Engineer: The target is a Clostridia domain of unknown function (DUF), based on an E. rectale gene description.

Target sequence: MKKEDLLRAGCMVPDTLQEAMRSGRQEMAEGDEEALETYVCRLLEENGRENTYFDFYFGTLSREEQSRAETVLSLEQVRFLHEYGLPDNREDVYFSFEESLFAIALRLSVTQMLFSTFYFPMLRKTVWSSYEGKFIVFSYE

Starting binder: SEKASEQTKKDFNDILDFLSKDNPELAKDFEQVKKDLAESGNYDEAVAEAAHVLARHGLNTNKFIILILIAKRMAAQ

Structure prediction before any mutation:
């Protein structure tokens, strides 16, 4: 999927903090890996799975960087990534919810291996994963 | 999230310059991050913004976190 597809679905898709702040307010979700996974999964259930989107840049990483990210994944998750055939261009990096890929993106985000944005348009929220257990939550109108 | 000191902002901007010195497209996106940090003063938000810029460029974020933690620790002394 492309950025335009997310916009049509009602997502706020900020490329910069300035864009995110114009759209609304921000707050911090802090915690350890388990707490942040639980928090994001709660937003997923509240937003509805069929209305949830995320970005995932794994296909654009070098093989070396992919291998490093895979060290925090299960063997089954690594097999899933290899079989999925992720796009290697920077434009085709947006996805509608799919349980296996979403779980991988969330795992890589909370372990700080590769950060994803999570889009919850029914809740009017966009979440930037980040370092040190500090996810930025943008709420918009 | 606390306001970043002038030294913390300088160290952060220097890290961004170092990471992007041979990558003009990355440097352009990092200039916006520096501008956003100067306006907001919020270090944690700027770190998150830079992390997502790196991800969009297909870059490993682990080197960035090491440099940021060093700069944060030095600023706290």
């Amino acid at each position: 999927m492309k950025k335009e597809d997310l916009l049509r679905a009602g997502c706020m898709v900020p490329d910069t903090l300035q864009e995110a702040m114009r759209s609304g307010r921000q707050e911090m979700a802090e915690g350890d890996e388990e707490a942040l996974e639980t928090y994001v999964c709660r937003l997923l259930e509240e937003n509805g799975r069929e209305n949830t989107y995320f970005d995932f840049y794994f296909g654009t990483l070098s093989r070396e960087e992919q291998s490093r990210a895979e060290t925090v994944l299960s063997l089954e998750q690594v097999r899933f990534l290899h079989e999925y055939g992720l796009p290697d261009n920077r434009e085709d990096v947006y996805f509608s919810f799919e349980e296996s890929l979403f779980a991988i993106a969330l795992r890589l985000s909370v372990t700080q291996m590769l950060f994803s944005t999570f889009y919850f348009p029914m809740l009017r929220k966009t979440v930037w994963s980040s370092y040190e257990g500090k996810f930025i939550v943008f709420s918009y109108e | 999230s606390e306001k970043a000191s002038e030294q913390t902002k300088k160290d952060f901007n220097d890290i961004l310059d170092f990471l992007s010195k041979d990558n003009p497209e990355l440097a352009k996106d990092f200039e916006q991050v520096k501008k956003d940090l100067a306006e907001s003063g919020n270090y944690d938000e700027a770190v998150a913004e830079a992390a997502h810029v790196l991800a969009r460029h297909g870059l490993n974020t682990n080197k960035f976190i090491i440099l940021i933690l060093i700069a944060k620790r030095m600023a706290a002394q």

Analyst: All structures and binding outcomes here are computed predictions, not measurements.

Engineer: Ala55Gln in the binder would impair recognition of the target. True?

Analyst: Not true; predicted recognition improves greatly. Ala55, on the binder's third helix, only grazes the target. Glutamine packs against target Tyr57 and hydrogen-bonds to the backbone of target Phe115, so its reach and polar tip probably supply what alanine lacks. This variant becomes the baseline.

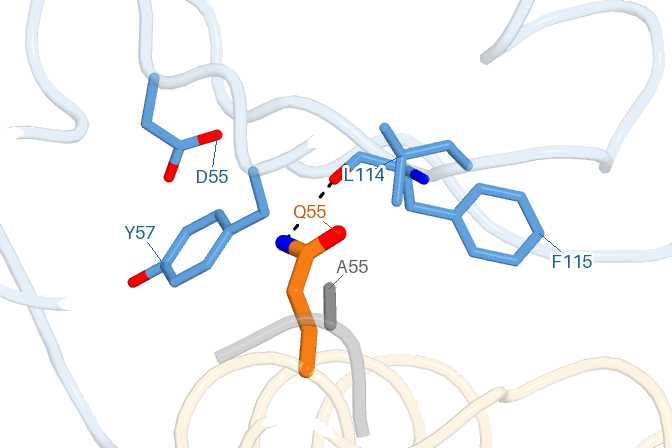
Ala55Gln, with the old side chain gray, the new one orange, and target Asp55, Tyr57, Leu114 and Phe115 blue. Here and below, any dashes link polar atoms that lie close in one sampled model; only those that persist from model to model count as bonds in the text.

Engineer: Can you tell me whether Asn60Ser damages the interface?

Analyst: No, it likely benefits binding a great deal. In this binder loop, either residue touches and hydrogen-bonds to target Glu65. Elsewhere, binder Asp44 and His52 gain hydrogen bonds to target Tyr131 and Thr117 respectively, though some packing is lost. The smaller serine may let the neighboring helix settle better. The swap joins the baseline.

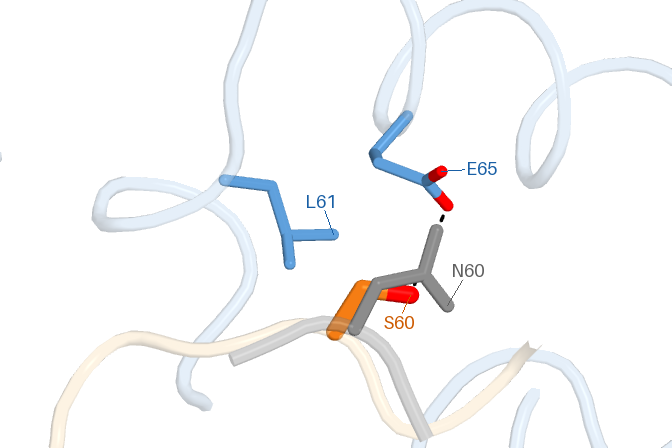
Asn60Ser beside target Leu61 and Glu65.

Engineer: Is the binder improved by His52Glu with Asn62Lys?

Analyst: It appears not; predicted binding worsens. Binder His52, on helix three, lies against target Phe115 and Trp128 and hydrogen-bonds to target Thr117 and the Ser129 backbone. Binder Asn62, on helix four, hydrogen-bonds to target Arg68. Neither replacement keeps a stable contact, and the binder sits differently. The two effects can't be separated, and the baseline stays.

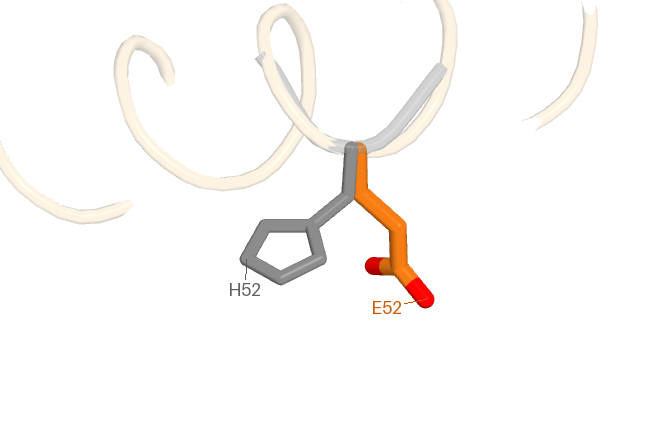
His52Glu, with the previous binder superimposed on the new pose.

Engineer: What happens to affinity when Asp36Asn is introduced?

Analyst: Predicted affinity falls sharply. Asp36, on the binder's second helix, rests against target Leu17, while asparagine finds no lasting partner. Binder Gln32 also loses target Thr16, and binder Glu45 loses target Gln26. Since aspartate and asparagine are so alike in size, the charged carboxylate probably matters.

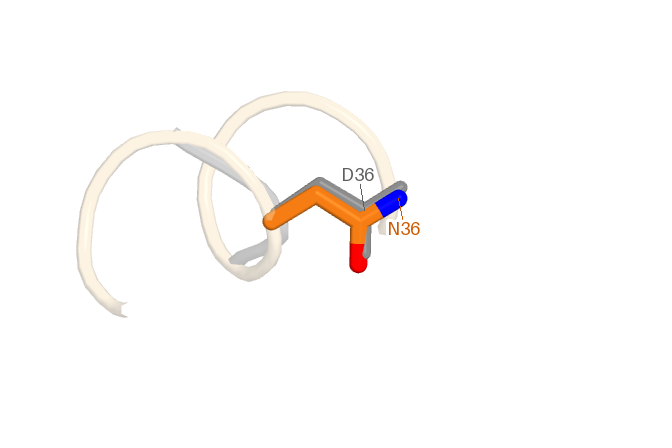
Asp36Asn, with the earlier binder overlaid on the variant's pose.

Engineer: With Gln55Met, is binding tightened or loosened?

Analyst: Loosened, by the look of the prediction. Binder Gln55 touches target Tyr57, Leu114 and Phe115, whereas methionine holds none of them and the binder shifts. Methionine has similar reach but no amide, which suggests that the hydrogen bond to the target backbone is what suits glutamine here.

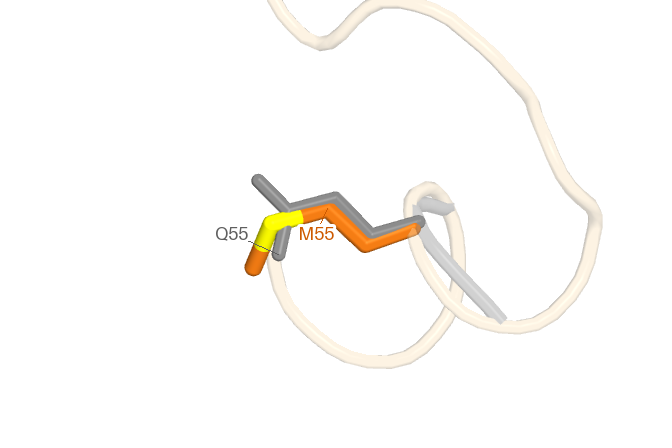
Gln55Met, with the old binder aligned to the new pose.

Engineer: Tell me if His52Met compromises binding.

Analyst: Yes, predicted binding is severely compromised. Methionine still meets target Trp128, but loses target Phe115 and the hydrogen bonds to Thr117 and Ser129. The salt bridge from binder Arg56 to target Asp15 goes too. This site seems to need histidine's combination of a flat ring and polar nitrogens.

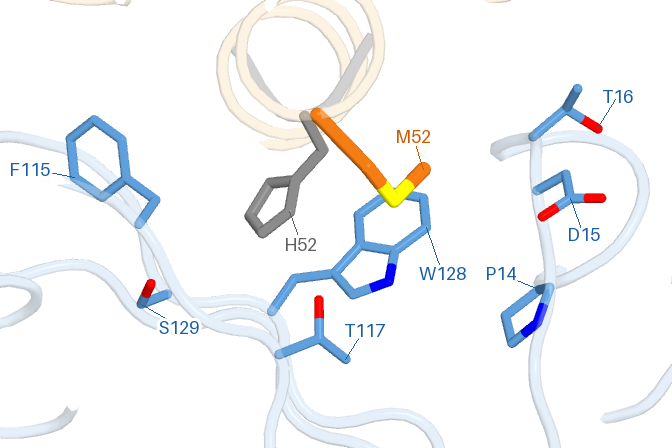
His52Met among target residues including Asp15, Phe115, Thr117, Trp128 and Ser129.

Engineer: Ala51Gln with His52Lys would impair recognition. True?

Analyst: True, recognition is predicted to suffer. Binder Ala51, on helix three, sits against target Phe115, as does its neighbor His52. The variant docks differently, with neither new side chain engaged. Losing the histidine could be enough to explain this, so the effect of glutamine at 51 remains unknown.

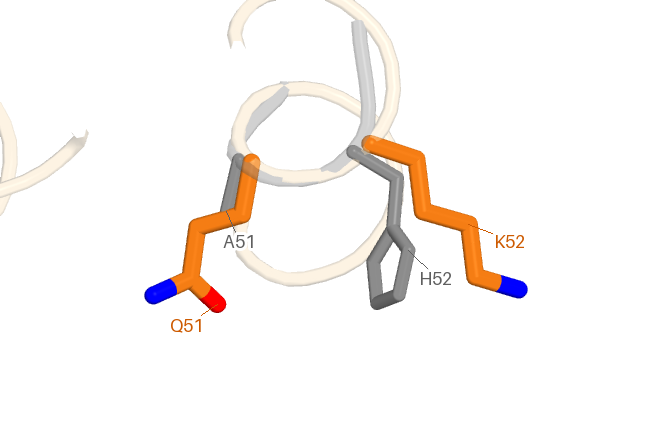
Ala51Gln and His52Lys, with the previous binder superimposed on the new pose.

Engineer: Would you be able to say whether His52Lys with Asn62Lys damages the interface?

Analyst: Yes, binding likely suffers. The histidine's contacts around target Trp128 and the asparagine's bond to target Arg68 disappear as the binder repositions. Lysine can't mimic a ring, and at binder position 62 it may be repelled by that arginine, though neither swap is isolated.

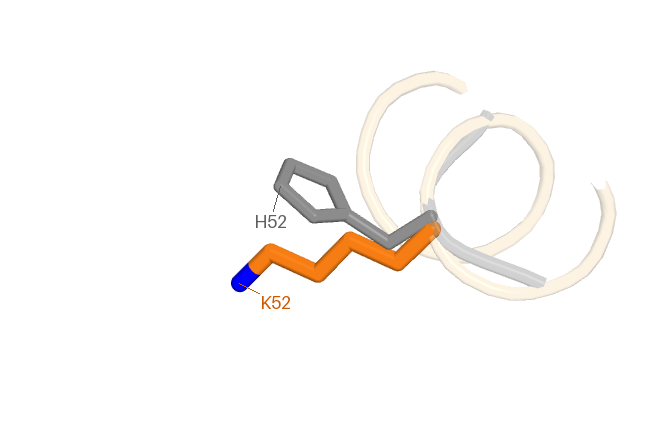
His52Lys, with the earlier binder overlaid on the variant's pose.

Engineer: Is the binder improved by Asp36Leu with Arg56Ala?

Analyst: It appears not; modelled binding is far worse. Binder Arg56, on helix three, holds target Asp15 through a salt bridge and a hydrogen bond to its backbone, which alanine's methyl group can't offer. Leucine at 36 fails to keep target Leu17, and the binder's placement changes. Either loss could contribute.

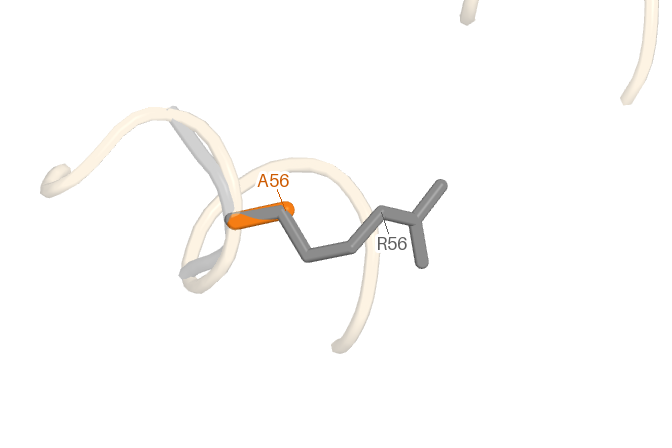
Arg56Ala, with the old binder aligned to the new pose.

Engineer: What happens to affinity with Ala48Lys and Lys72His?

Analyst: Computed affinity falls. Binder Ala48, on helix three, lightly brushes target Trp128, Ser130 and Ile136, where lysine may not fit; it makes no stable contact in the altered pose. On helix four, binder His72 touches target Tyr131 but lacks Lys72's hydrogen bond to it and salt bridge to target Glu132. Which swap costs more is unclear.

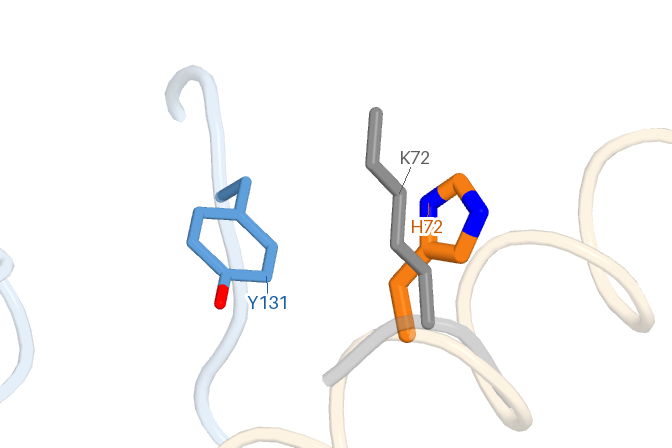
Lys72His near target Tyr131, with the previous binder superimposed on the new pose.

Engineer: With Asn42Leu and Glu45Pro, is binding tightened or loosened?

Analyst: Tightened, according to the prediction. Binder Asn42, in a loop, has no regular partner, while leucine packs against target Gln26. Proline at 45 gives up glutamate's contacts with Gln26 but keeps target Leu17 and Ile136. Its nonpolar ring plausibly suits them, and proline is often tolerated near a helix's start, as here. Binder Asp36 also gains a hydrogen bond to the target's Leu17 backbone, though binder Arg56 loses its salt bridge. Neither swap can be credited alone, and both enter the baseline.

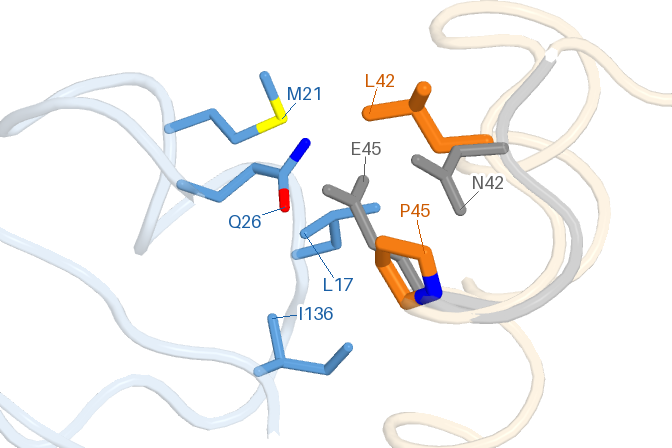
Asn42Leu and Glu45Pro with target Leu17, Met21, Gln26 and Ile136.

Engineer: Tell me if Lys72Leu compromises binding.

Analyst: Yes, binding is expected to weaken. The salt bridge to target Glu132 gives way to a glancing touch, and binder Ile68 and Leu69 lose target Tyr131, although binder Ala51 and Phe64 pick it up. The charge pair seems worth keeping despite the like charge of target Lys134 nearby.

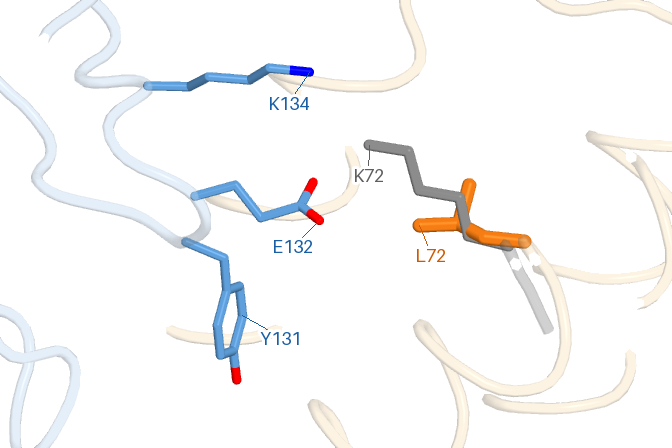
Lys72Leu with target Tyr131, Glu132 and Lys134.

Engineer: Glu49Lys would impair recognition. True?

Analyst: True, predicted recognition is badly impaired. Binder Glu49, on helix three, nestles against target Thr16, Leu17 and Trp128 and hydrogen-bonds to the Leu17 backbone. Lysine keeps none of this, and the binder docks another way. The site probably needs a hydrogen-bond acceptor, which lysine's side chain is not.

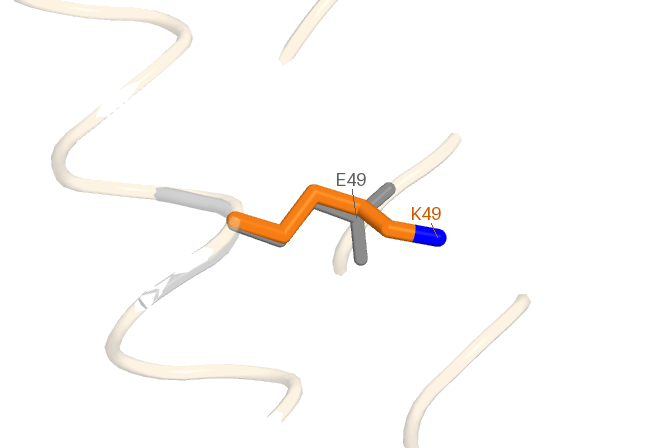
Glu49Lys, with the earlier binder overlaid on the variant's pose.

Engineer: Can you tell me whether Asp36Tyr with Asp44Ser damages the interface?

Analyst: Yes, binding likely suffers heavily. In the baseline, binder Asp36 bonds to the target's Leu17 backbone. Binder Asp44, on helix three, touches target Met28, hydrogen-bonds to target Tyr131 and forms a salt bridge with target Lys134. The variant can't be placed reliably, so its contacts are unknown, and losing those acidic anchors is only a plausible cause.

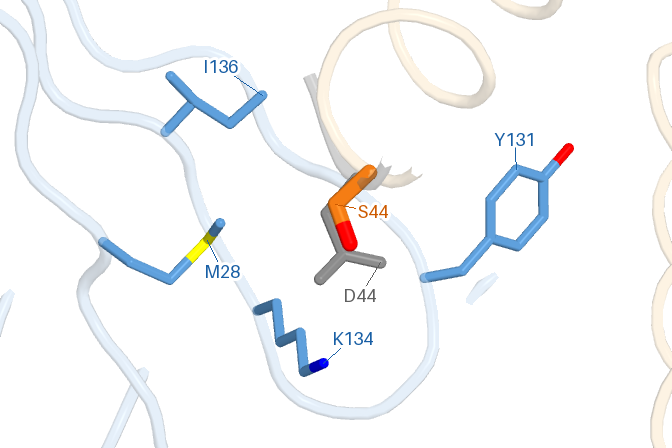
Asp44Ser with target Met28, Tyr131, Lys134 and Ile136.

Engineer: Is the binder improved by Glu49Lys together with Thr61Gln?

Analyst: It appears not; predicted binding worsens greatly. Binder Thr61, on helix four, rests on target Phe115. That contact and those of binder Glu49 vanish as the pose changes, with nothing lasting from either replacement. Glu49Lys is already very costly alone, so all that follows about Thr61Gln is that it offers no rescue.

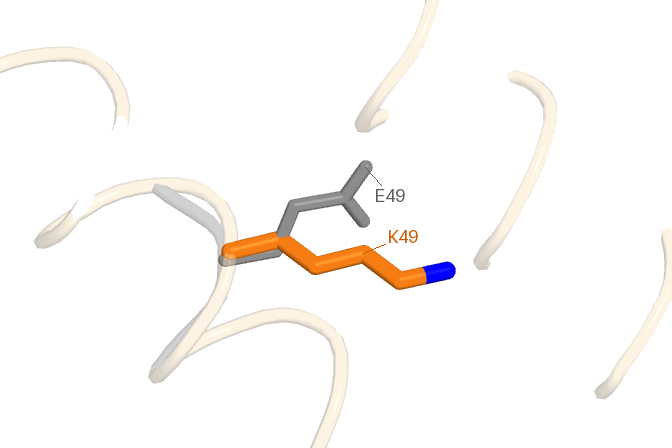
Glu49Lys, with the old binder aligned to the new pose.

Engineer: What happens to affinity when Ser60Val and Ile65Tyr are introduced?

Analyst: Modelled affinity falls steeply. Valine keeps serine's contact with target Glu65 and adds target Leu61 and Leu114. On helix four, however, tyrosine loses the hold of binder Ile65 on target Phe115 and Tyr131, and binder Asn62 loses its bond to target Arg68. Tyrosine may be too bulky, or valine may disturb the loop; the pair leaves that open.

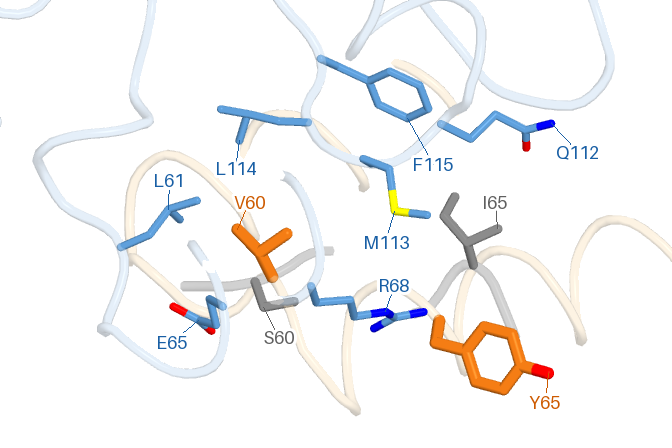
Ser60Val and Ile65Tyr with target residues including Leu61, Glu65, Arg68, Leu114 and Phe115.

Engineer: Which variant is best overall?

Analyst: The baseline carrying Asn42Leu, Glu45Pro, Ala55Gln and Asn60Ser. It is predicted to bind far better than the starting design, with a confidently modelled interface.

Final binder: SEKASEQTKKDFNDILDFLSKDNPELAKDFEQVKKDLAESGLYDPAVAEAAHVLQRHGLSTNKFIILILIAKRMAAQ

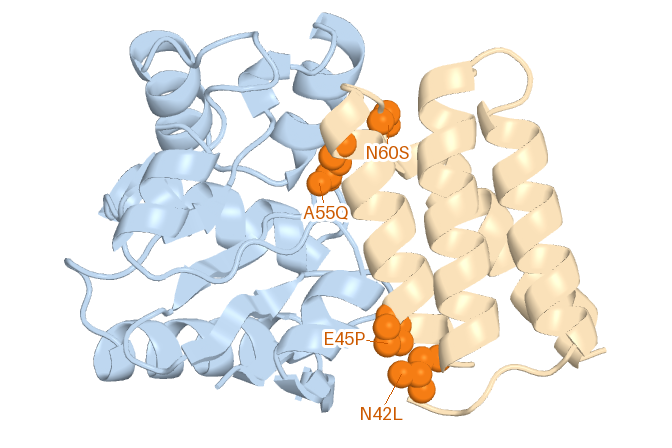
The whole final complex, with the target pale blue, the binder pale orange, and side chains that differ from the start as orange spheres.

Engineer: What does this target want from a binder?

Analyst: The predictions favor a third helix whose side chains both pack and hydrogen-bond to the target backbone: glutamate at 49 for target Leu17, histidine at 52 for target Ser129 beside Trp128, and glutamine at 55 for target Phe115. Around these, they favor aspartate at binder position 36, a small polar serine at 60, and lysine at 72 facing target Glu132.

Evidence from paired swaps is less specific. It supports binder Leu42 with Pro45, and is consistent with keeping binder Asp44, Arg56 and Asn62 for their charged partners, small alanines at 48 and 51, and Ile65 against the target's Phe115 and Tyr131 rings.

The predictions disfavor methionine at binder positions 52 or 55, reversing the charge at 49, and removing it at 36 or 72. Similar size or added hydrophobicity seems a poor substitute for a well-placed polar group.